A lone arginine sits in a loop at this binding site, on a surface otherwise rich in prolines, small residues and greasy side chains. The target is a DUF952 domain-containing protein from Devosia, and the binder is a 71-residue minibinder that meets it with two helices. Nothing here is measured in a lab: the structures and the effect of every change are computed.

Target sequence: MVYKIVSPGVWRLAQSSTAVPPMPVDQADGFIHLSTARQLNETLALHFAGRSEVVLLAVITSQIAGDLKWETSRGGDLFPHLYGVLPSQAIAWHQQIAVAVDGTCALPERVR

Starting binder: NREELEEILERLRKLRKFYFDMEDIFNVYALKAEEAGDTSAEKILYEKAYKTMYRIKDVKKEIRRVERLLQ

Computed backbone of the complex, before any changes:
């Protein structure tokens, strides 16, 4: 399982579409940014601090394997980058979460 | 003084929230313009979302600076 964090607006559009639309950073960088469970807390703290309404998407890795690359990014760690479309049917579950102003977040227990 | 720094931090955090909301609005409307085939609107709205993304980066830098001064 890998994870995508989207705005509520992007998630609303995804629900009536065959694909999850890109976030602005995905458009800018030319690939969809994803995270492992282990990477989520730091990603939320660095990029989403103070965002009271984001949607966490659990992505079935096998559904995107053909376009998924693991590339070095922040801190030298490998991050999953999707060079292609994120199909709505690849989303196993979604959950709205809030990121505190200091960047802390209580992740669902099913994030593994 | 410390009280002034805490007030600045609070205002920066509110500004970050405002820009998060703006970014989402511009991005969503750019995506809707793309679906409608309105290339001119799509370009303008995406540029506004992209500009807002960089304003968020600048606000985050100022928040970190103020947080360091409050340590």
């Amino acid at each position: 399982m890998v994870y995508k964090i989207v705005s509520p607006g992007v998630w609303r559009l995804a629900q009536s579409s065959t694909a999850v639309p890109p976030m602005p950073v995905d458009q800018a960088d030319g690939f969809i940014h994803l995270s492992t469970a282990r990477q989520l807390n730091e990603t939320l703290a660095l990029h989403f601090a103070g965002r009271s309404e984001v949607v966490l998407l659990a992505v079935i890795t096998s559904q995107i394997a053909g376009d998924l690359k693991w590339e070095t990014s922040r801190g030298g760690d490998l991050f999953p980058h999707l060079y292609g479309v994120l199909p709505s049917q690849a989303i196993a579950w979604h959950q709205q979460i809030a990121v505190a102003v200091d960047g802390t977040c209580a992740l669902p227990e099913r994030v593994r | 003084n410390r009280e002034e720094l805490e007030e600045i931090l609070e205002r920066l955090r509110k500004l970050r929230k405002f820009y998060f909301d703006m970014e989402d609005i511009f991005n969503v409307y750019a995506l809707k313009a793309e679906e409608a085939g309105d290339t001119s609107a799509e370009k303008i709205l995406y540029e506004k979302a992209y500009k807002t993304m960089y304003r968020i980066k600048d606000v985050k830098k100022e928040i970190r600076r103020v947080e360091r001064l409050l340590q």

Each step makes a few swaps in the incumbent, the best binder so far, and is compared with it.

What happens if the first helix takes arginine 13 to tyrosine and lysine 32 to leucine? The old side chains rest on the target's Val101 and Leu13, respectively.

Result: predicted binding is essentially unchanged, and the starting design remains the incumbent. The replacements touch the same partners, which suggests that neither contact needs a positive charge.

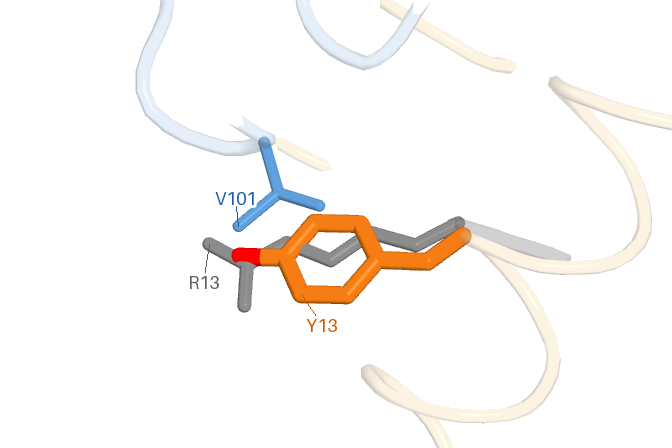
Arginine 13 to tyrosine beside the target's Val101, with the old side chain gray, the new one orange and the target blue. Here and below, any dashes link polar atoms that lie close in one sampled model; the description keeps to bonds found in a majority of the models.

How about aspartate 24 to glutamine with valine 28 to threonine? Asp24 hydrogen-bonds to the target's Ser7 and Gly9 backbone, while Val28 lies against its Gly9 and Leu13.

Result: predicted binding is much weaker, with no reliable bound arrangement. A short carboxylate suits a serine hydroxyl and a backbone amide, and glutamine may be too long. Threonine also makes a greasy contact more polar.

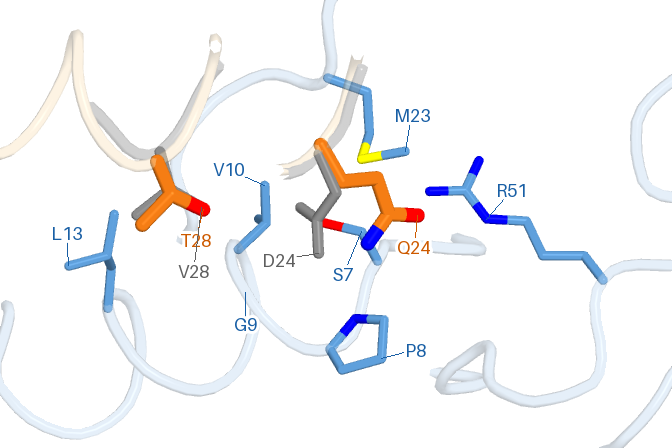
Aspartate 24 to glutamine and valine 28 to threonine, overlaid on the earlier pose near the target's Ser7, Gly9 and Leu13.

What of arginine 16 to glutamate, aspartate 24 to valine and valine 28 to histidine? Besides changing that same pair, this replaces an arginine that hydrogen-bonds to the target's backbone at Ala49 and Val101.

Result: the modelled binding is far weaker, and the binder's position becomes uncertain. Glutamate cannot donate arginine's hydrogen bonds and valine cannot accept aspartate's, so there are several plausible causes.

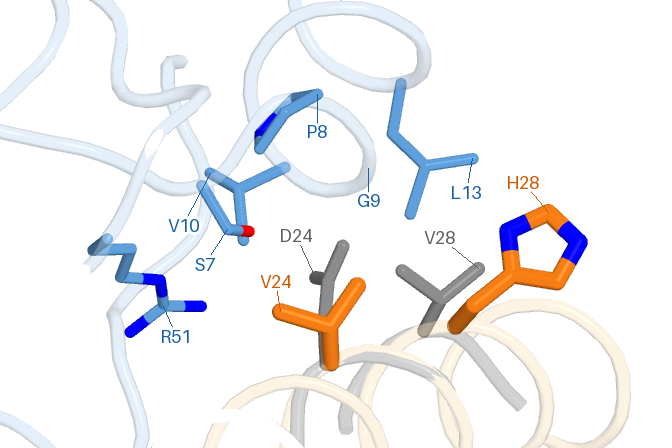
Aspartate 24 to valine and valine 28 to histidine, superimposed on the earlier pose by the target's Ser7, Gly9 and Leu13.

Next, what do phenylalanine 20 to leucine, valine 28 to isoleucine and lysine 60 to histidine do? Phe20 leans on the target's Phe48 and Arg51, and Val28 on its Gly9 and Leu13. From the second helix, Lys60 bonds to the target's Leu46 and His47 backbone.

Result: predicted binding weakens sharply, leaving no trustworthy pose. Leucine lacks a flat ring to lay against arginine, and histidine lacks lysine's reach; either could matter.

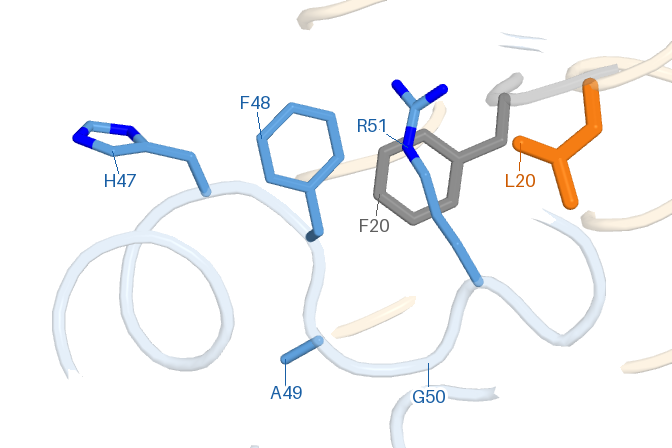
Phenylalanine 20 to leucine near the target's Phe48 and Arg51.

How does the binder respond to phenylalanine 20 to valine, aspartate 24 to glutamate and leucine 31 to alanine? These residues meet the target at Phe48 and Arg51, at Ser7 and Gly9, and at Leu13, Pro21 and Pro22, respectively.

Result: much weaker predicted binding, without a convincing complex. Two hydrophobic side chains shrink at once, and glutamate may overshoot aspartate's partners.

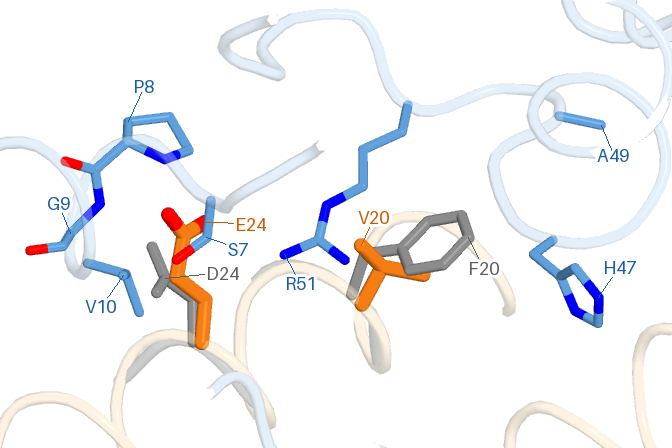
Aspartate 24 to glutamate and phenylalanine 20 to valine, placed on the earlier pose near the target's Ser7, Gly9 and Arg51.

And aspartate 24 to asparagine, leucine 31 to arginine and methionine 53 to valine? Asp24 bonds to the target's Ser7 and Gly9, Leu31 covers its leucine and proline patch, and Met53 touches its Pro24 and Val25.

Result: predicted binding is again far weaker, and no placement is dependable. Asparagine keeps aspartate's shape without its charge, but arginine on a greasy patch or the shorter valine could equally be responsible.

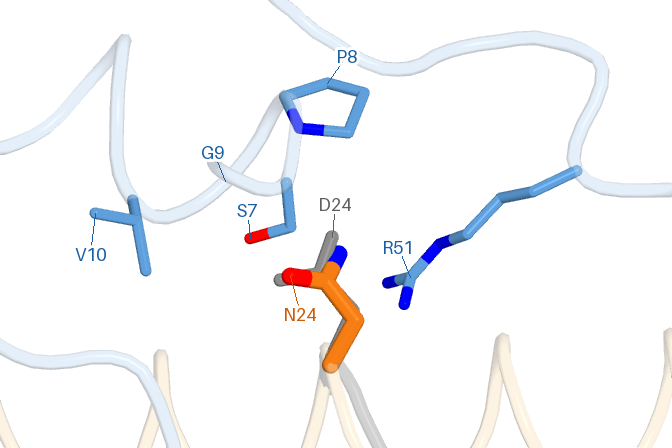
Aspartate 24 to asparagine, overlaid on the earlier pose beside the target's Ser7 and Gly9.

What follows from phenylalanine 20 to glutamine, leucine 31 to histidine and lysine 32 to glycine? Phe20 contacts the target's Phe48 and Arg51, while the other two share its Leu13.

Result: the computed binding is much weaker, though a pose survives. Gln20 keeps the target's Arg51 and bonds to its Ala49 backbone, but leaves Phe48. His31 retains leucine's partners and adds a backbone bond to the target's Pro22. Gly32 makes no lasting contact and may loosen the helix. The new hydrogen bonds apparently cannot offset these losses.

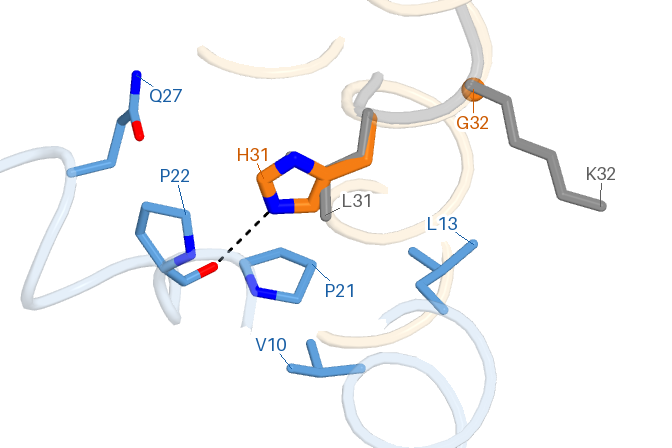
Leucine 31 to histidine and lysine 32 to glycine near the target's Leu13, Pro21 and Pro22.

What if phenylalanine 20 to glutamine comes with glutamate 23 to lysine? Both old residues engage the target's Arg51, Phe20 by packing and Glu23 through a salt bridge. Glu23 also touches the target's Pro24.

Result: predicted binding becomes far weaker, and the pose is unresolved. The target's arginine loses a neighbouring ring and faces a like charge, a probable source of repulsion.

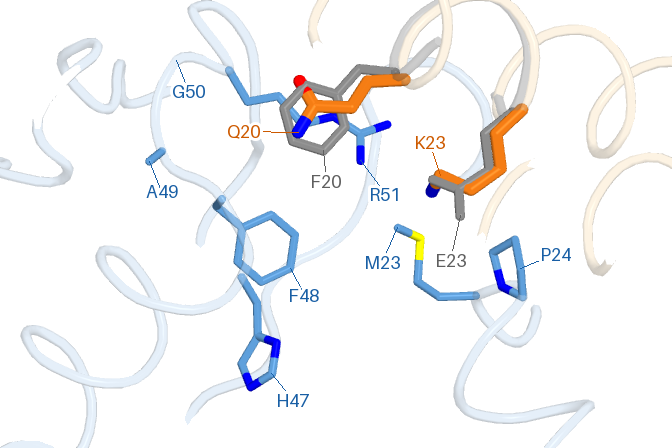
Phenylalanine 20 to glutamine and glutamate 23 to lysine, set on the earlier pose around the target's Pro24, Phe48 and Arg51.

Where do arginine 13 to alanine, arginine 16 to methionine and methionine 53 to isoleucine lead? The arginines reach the target's Val101, Arg16 also bonds to its Ala49 backbone, and Met53 sits on its Pro24 and Val25.

Result: predicted binding holds about level, so the incumbent stays. Ala13 loses steady contact, Met16 only grazes the target, and Ile53 keeps just the target's Pro24, which the binder's Tyr50 now reaches too. The binder's Phe20, Lys32 and Lys60 also shed contacts. These losses do not explain the even outcome, but both arginines appear dispensable.

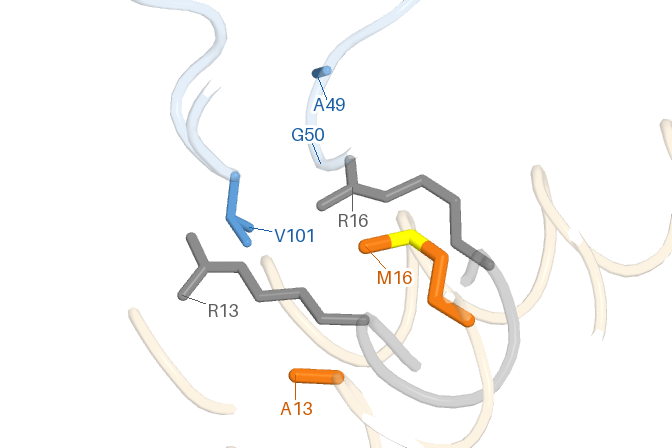
Arginine 16 to methionine and arginine 13 to alanine near the target's Ala49, Gly50 and Val101.

How do phenylalanine 20 to leucine and lysine 32 to valine fare? The ring lies against the target's Phe48 and Arg51, and the lysine against its Leu13.

Result: far weaker binding is predicted. Leu20 reaches the target's Arg51 but not Phe48, Val32 merely brushes its Leu13, and the binder's Met53 slips off the target's Pro24. Greasiness alone seems a poor substitute for a ring, although valine, which is ill suited to helices, may contribute.

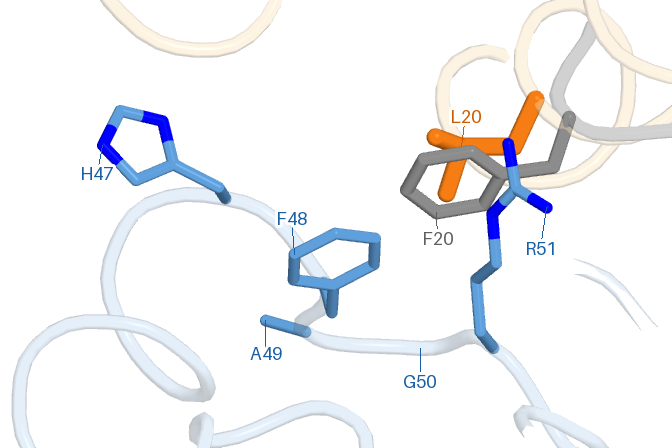
Phenylalanine 20 to leucine beside the target's loop from Phe48 to Arg51.

On the second helix, what do tyrosine 46 to methionine and tyrosine 50 to phenylalanine bring? Tyr46 touches the target's Gln27 and bonds to its Ala28 backbone, while Tyr50 rests on that alanine.

Result: predicted binding is stronger, and this pair enters the incumbent. Met46 keeps the target's Gln27 but gives up the hydrogen bond. Phe50 spreads across the target's Pro24, Gln27 and Ala28. A ring without a hydroxyl may settle better on this largely nonpolar patch, though neither swap is tested alone.

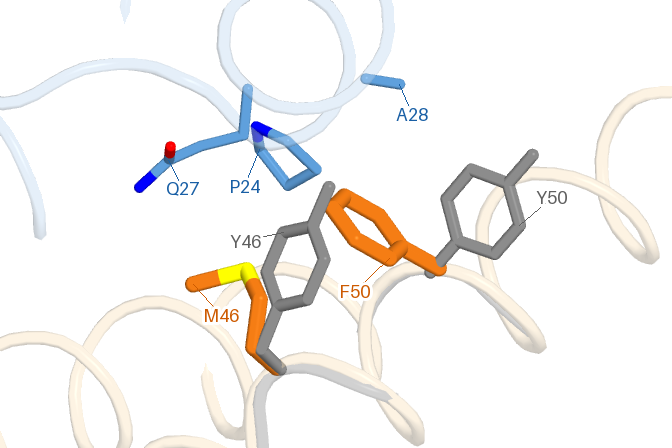
Tyrosine 50 to phenylalanine and tyrosine 46 to methionine by the target's Pro24, Gln27 and Ala28.

What comes of glutamate 23 to lysine, phenylalanine 50 to leucine and methionine 53 to leucine? All three old residues touch the target's Pro24, and Glu23 pairs with its Arg51.

Result: predicted binding is much weaker, with no credible docking. The charge reversal is again a suspect, as is the reshaped packing around the proline.

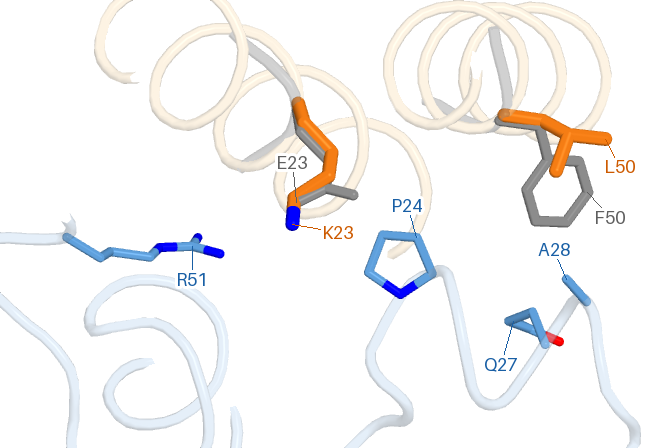
Phenylalanine 50 to leucine and glutamate 23 to lysine, overlaid on the earlier pose near the target's Pro24, Ala28 and Arg51.

How about arginine 16 to valine, glutamate 23 to glutamine and aspartate 24 to leucine? The originals make polar links to the target's Ala49 and Val101 backbone, its Arg51 and its Ser7, respectively.

Result: the modelled binding is far weaker and the geometry uncertain. Since Arg16 has proved replaceable, losing both acids is the likelier cause.

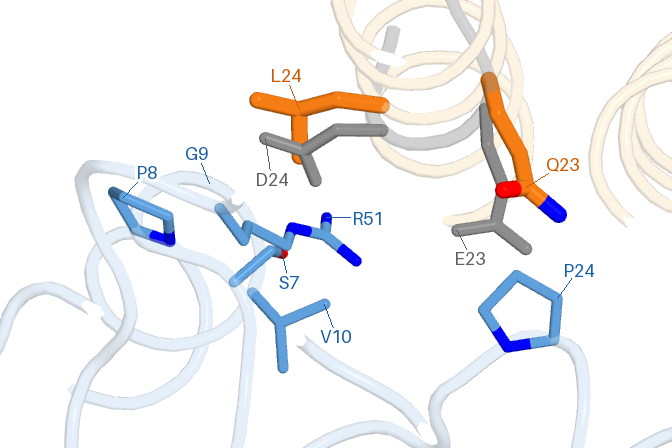
Aspartate 24 to leucine and glutamate 23 to glutamine, superimposed on the earlier pose by the target's Ser7, Pro24 and Arg51.

What about arginine 16 to tyrosine with glutamate 23 to glutamine? Arg16 bonds to the target's backbone at Ala49 and Val101, and Glu23 forms the salt bridge to its Arg51.

Result: predicted binding weakens greatly, and no clear pose emerges. Glutamine is close to glutamate in size, which points toward the missing charge, though a bulky Tyr16 could also interfere.

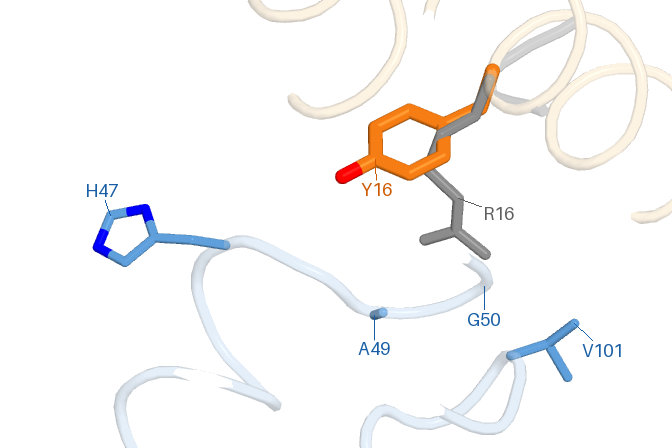
Arginine 16 to tyrosine, placed on the earlier pose near the target's Ala49 and Val101.

What is the effect of arginine 16 to lysine, valine 28 to methionine and phenylalanine 50 to lysine? Their target partners are, in turn, Ala49 and Val101; Gly9 and Leu13; and Pro24, Gln27 and Ala28.

Result: much weaker predicted binding. Lys16 still bonds to the target's Ala49 backbone and Met28 keeps valine's partners, but Lys50 finds no stable contact. Uncovering the patch beneath the ring is the most visible explanation.

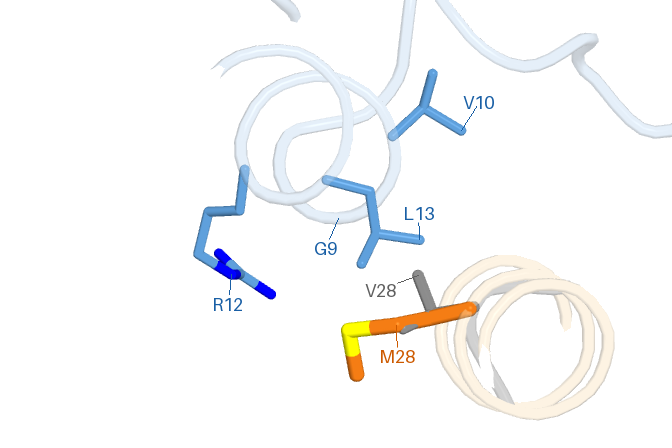
Valine 28 to methionine beside the target's Gly9 and Leu13.

What happens with lysine 17 to leucine, phenylalanine 20 to tyrosine and leucine 31 to tyrosine? Lys17 skims the target's Ser52, Phe20 meets its Phe48 and Arg51, and Leu31 now lies on its Leu13 and Pro21.

Result: predicted binding is about the same, and the swaps are not kept. Both tyrosines preserve the packing, Tyr20 adds a bond to the target's Ala49 backbone, and Leu17 just grazes its Gly50. The binder's Arg16 and Asn27 lose backbone bonds to the target's Val101 and Pro22, perhaps cancelling the gain.

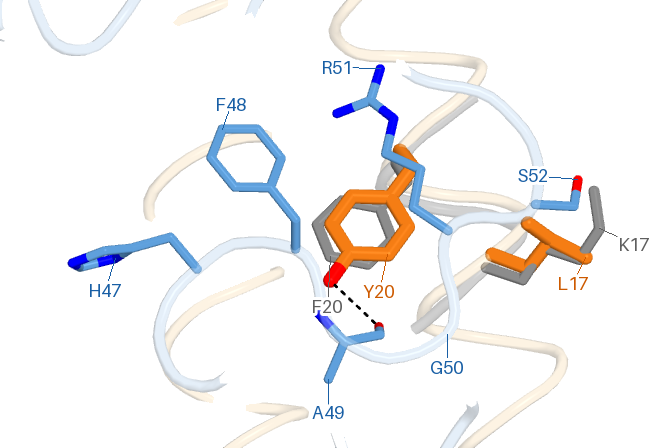
Phenylalanine 20 to tyrosine and lysine 17 to leucine along the target's loop from Phe48 to Ser52.

How do arginine 16 to leucine and phenylalanine 20 to serine play out? Both old residues address one target loop, Arg16 at Ala49 and Phe20 at Phe48 and Arg51.

Result: the computed binding is far weaker, without a reliable pose. Serine probably leaves a gap, consistent with every other design lacking a ring here.

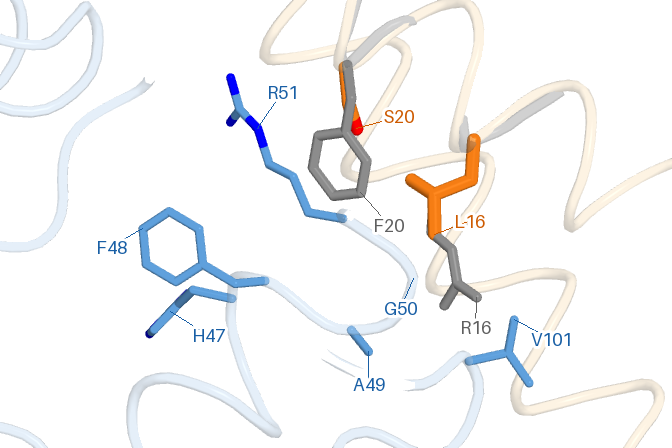
Phenylalanine 20 to serine and arginine 16 to leucine, overlaid on the earlier pose near the target's Phe48, Ala49 and Arg51.

What if phenylalanine 20 to tyrosine and leucine 31 to tyrosine accompany tyrosine 29 to lysine? Phe20 lies on the target's Phe48 and Arg51, Leu31 on its Leu13 and Pro21, and Tyr29 has no regular partner.

Result: predicted binding is stronger, giving a new incumbent with all three swaps. Tyr20 keeps its packing and bonds to the target's Ala49 backbone, while its own backbone bonds to the target's Arg51. Tyr31 keeps leucine's partners, and the binder's Asn27 loses its bond to the target's Pro22. Lys29 stays clear of the target. The same tyrosines made no difference alongside Leu17, so keeping Lys17 or gaining Lys29 may matter, though the contacts do not show how.

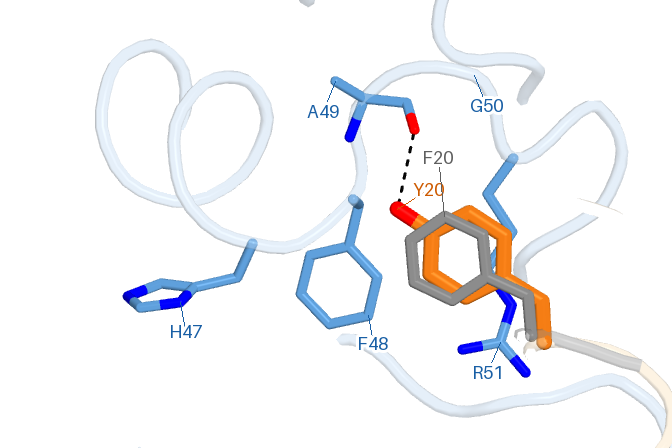
Phenylalanine 20 to tyrosine by the target's Phe48, Ala49 and Arg51.

And what of aspartate 24 to phenylalanine, lysine 32 to arginine and phenylalanine 50 to asparagine? Asp24 bonds to the target's Ser7 and Gly9, Lys32 touches its Leu13, and Phe50 covers its Pro24, Gln27 and Ala28.

Result: predicted binding is much weaker, and the binder has no well-defined placement. A ring now occupies a polar spot and a small amide a greasy one, both plausible mismatches.

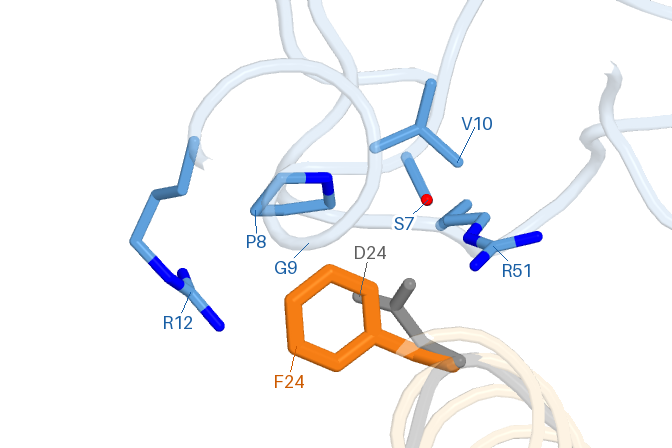
Aspartate 24 to phenylalanine, set on the earlier pose near the target's Ser7 and Gly9.

The best design overall carries Tyr20, Lys29, Tyr31, Met46 and Phe50. Its interface is modelled with confidence, and its predicted binding is far stronger than the starting binder's.

Final binder: NREELEEILERLRKLRKFYYDMEDIFNVKAYKAEEAGDTSAEKILMEKAFKTMYRIKDVKKEIRRVERLLQ

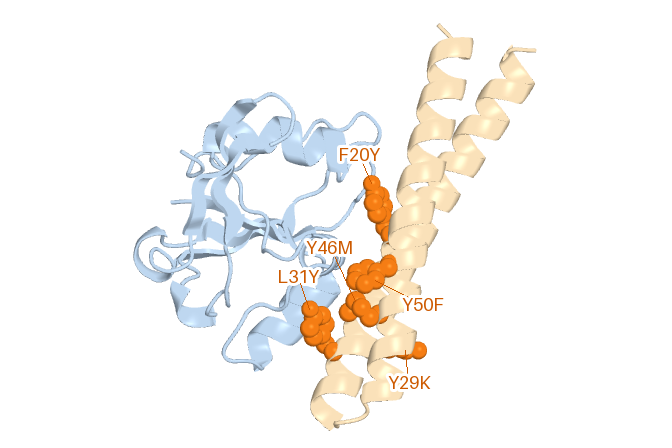
The whole final complex, with the target pale blue, the binder pale orange and side chains that differ from the start as orange spheres.

The predictions favor a binder that meets the target's Arg51 with an aromatic ring at position 20 and glutamate at 23, and offers Asp24 to the target's Ser7 and Gly9 backbone. Around that core, they favor phenylalanine at 50 over the target's Pro24, Gln27 and Ala28, and leucine or tyrosine at 31 against its Leu13 and Pro21. Val28 and Lys60 are sensible to keep, though they are changed only alongside other suspects. Binder positions 13, 16, 32 and 53 tolerate some substitutions.

Because swaps always come in groups, these preferences are inferences. Still, every design that removes the ring at 20 or 50, or replaces the acid at 23 or 24, has much weaker predicted binding, making those the changes to avoid.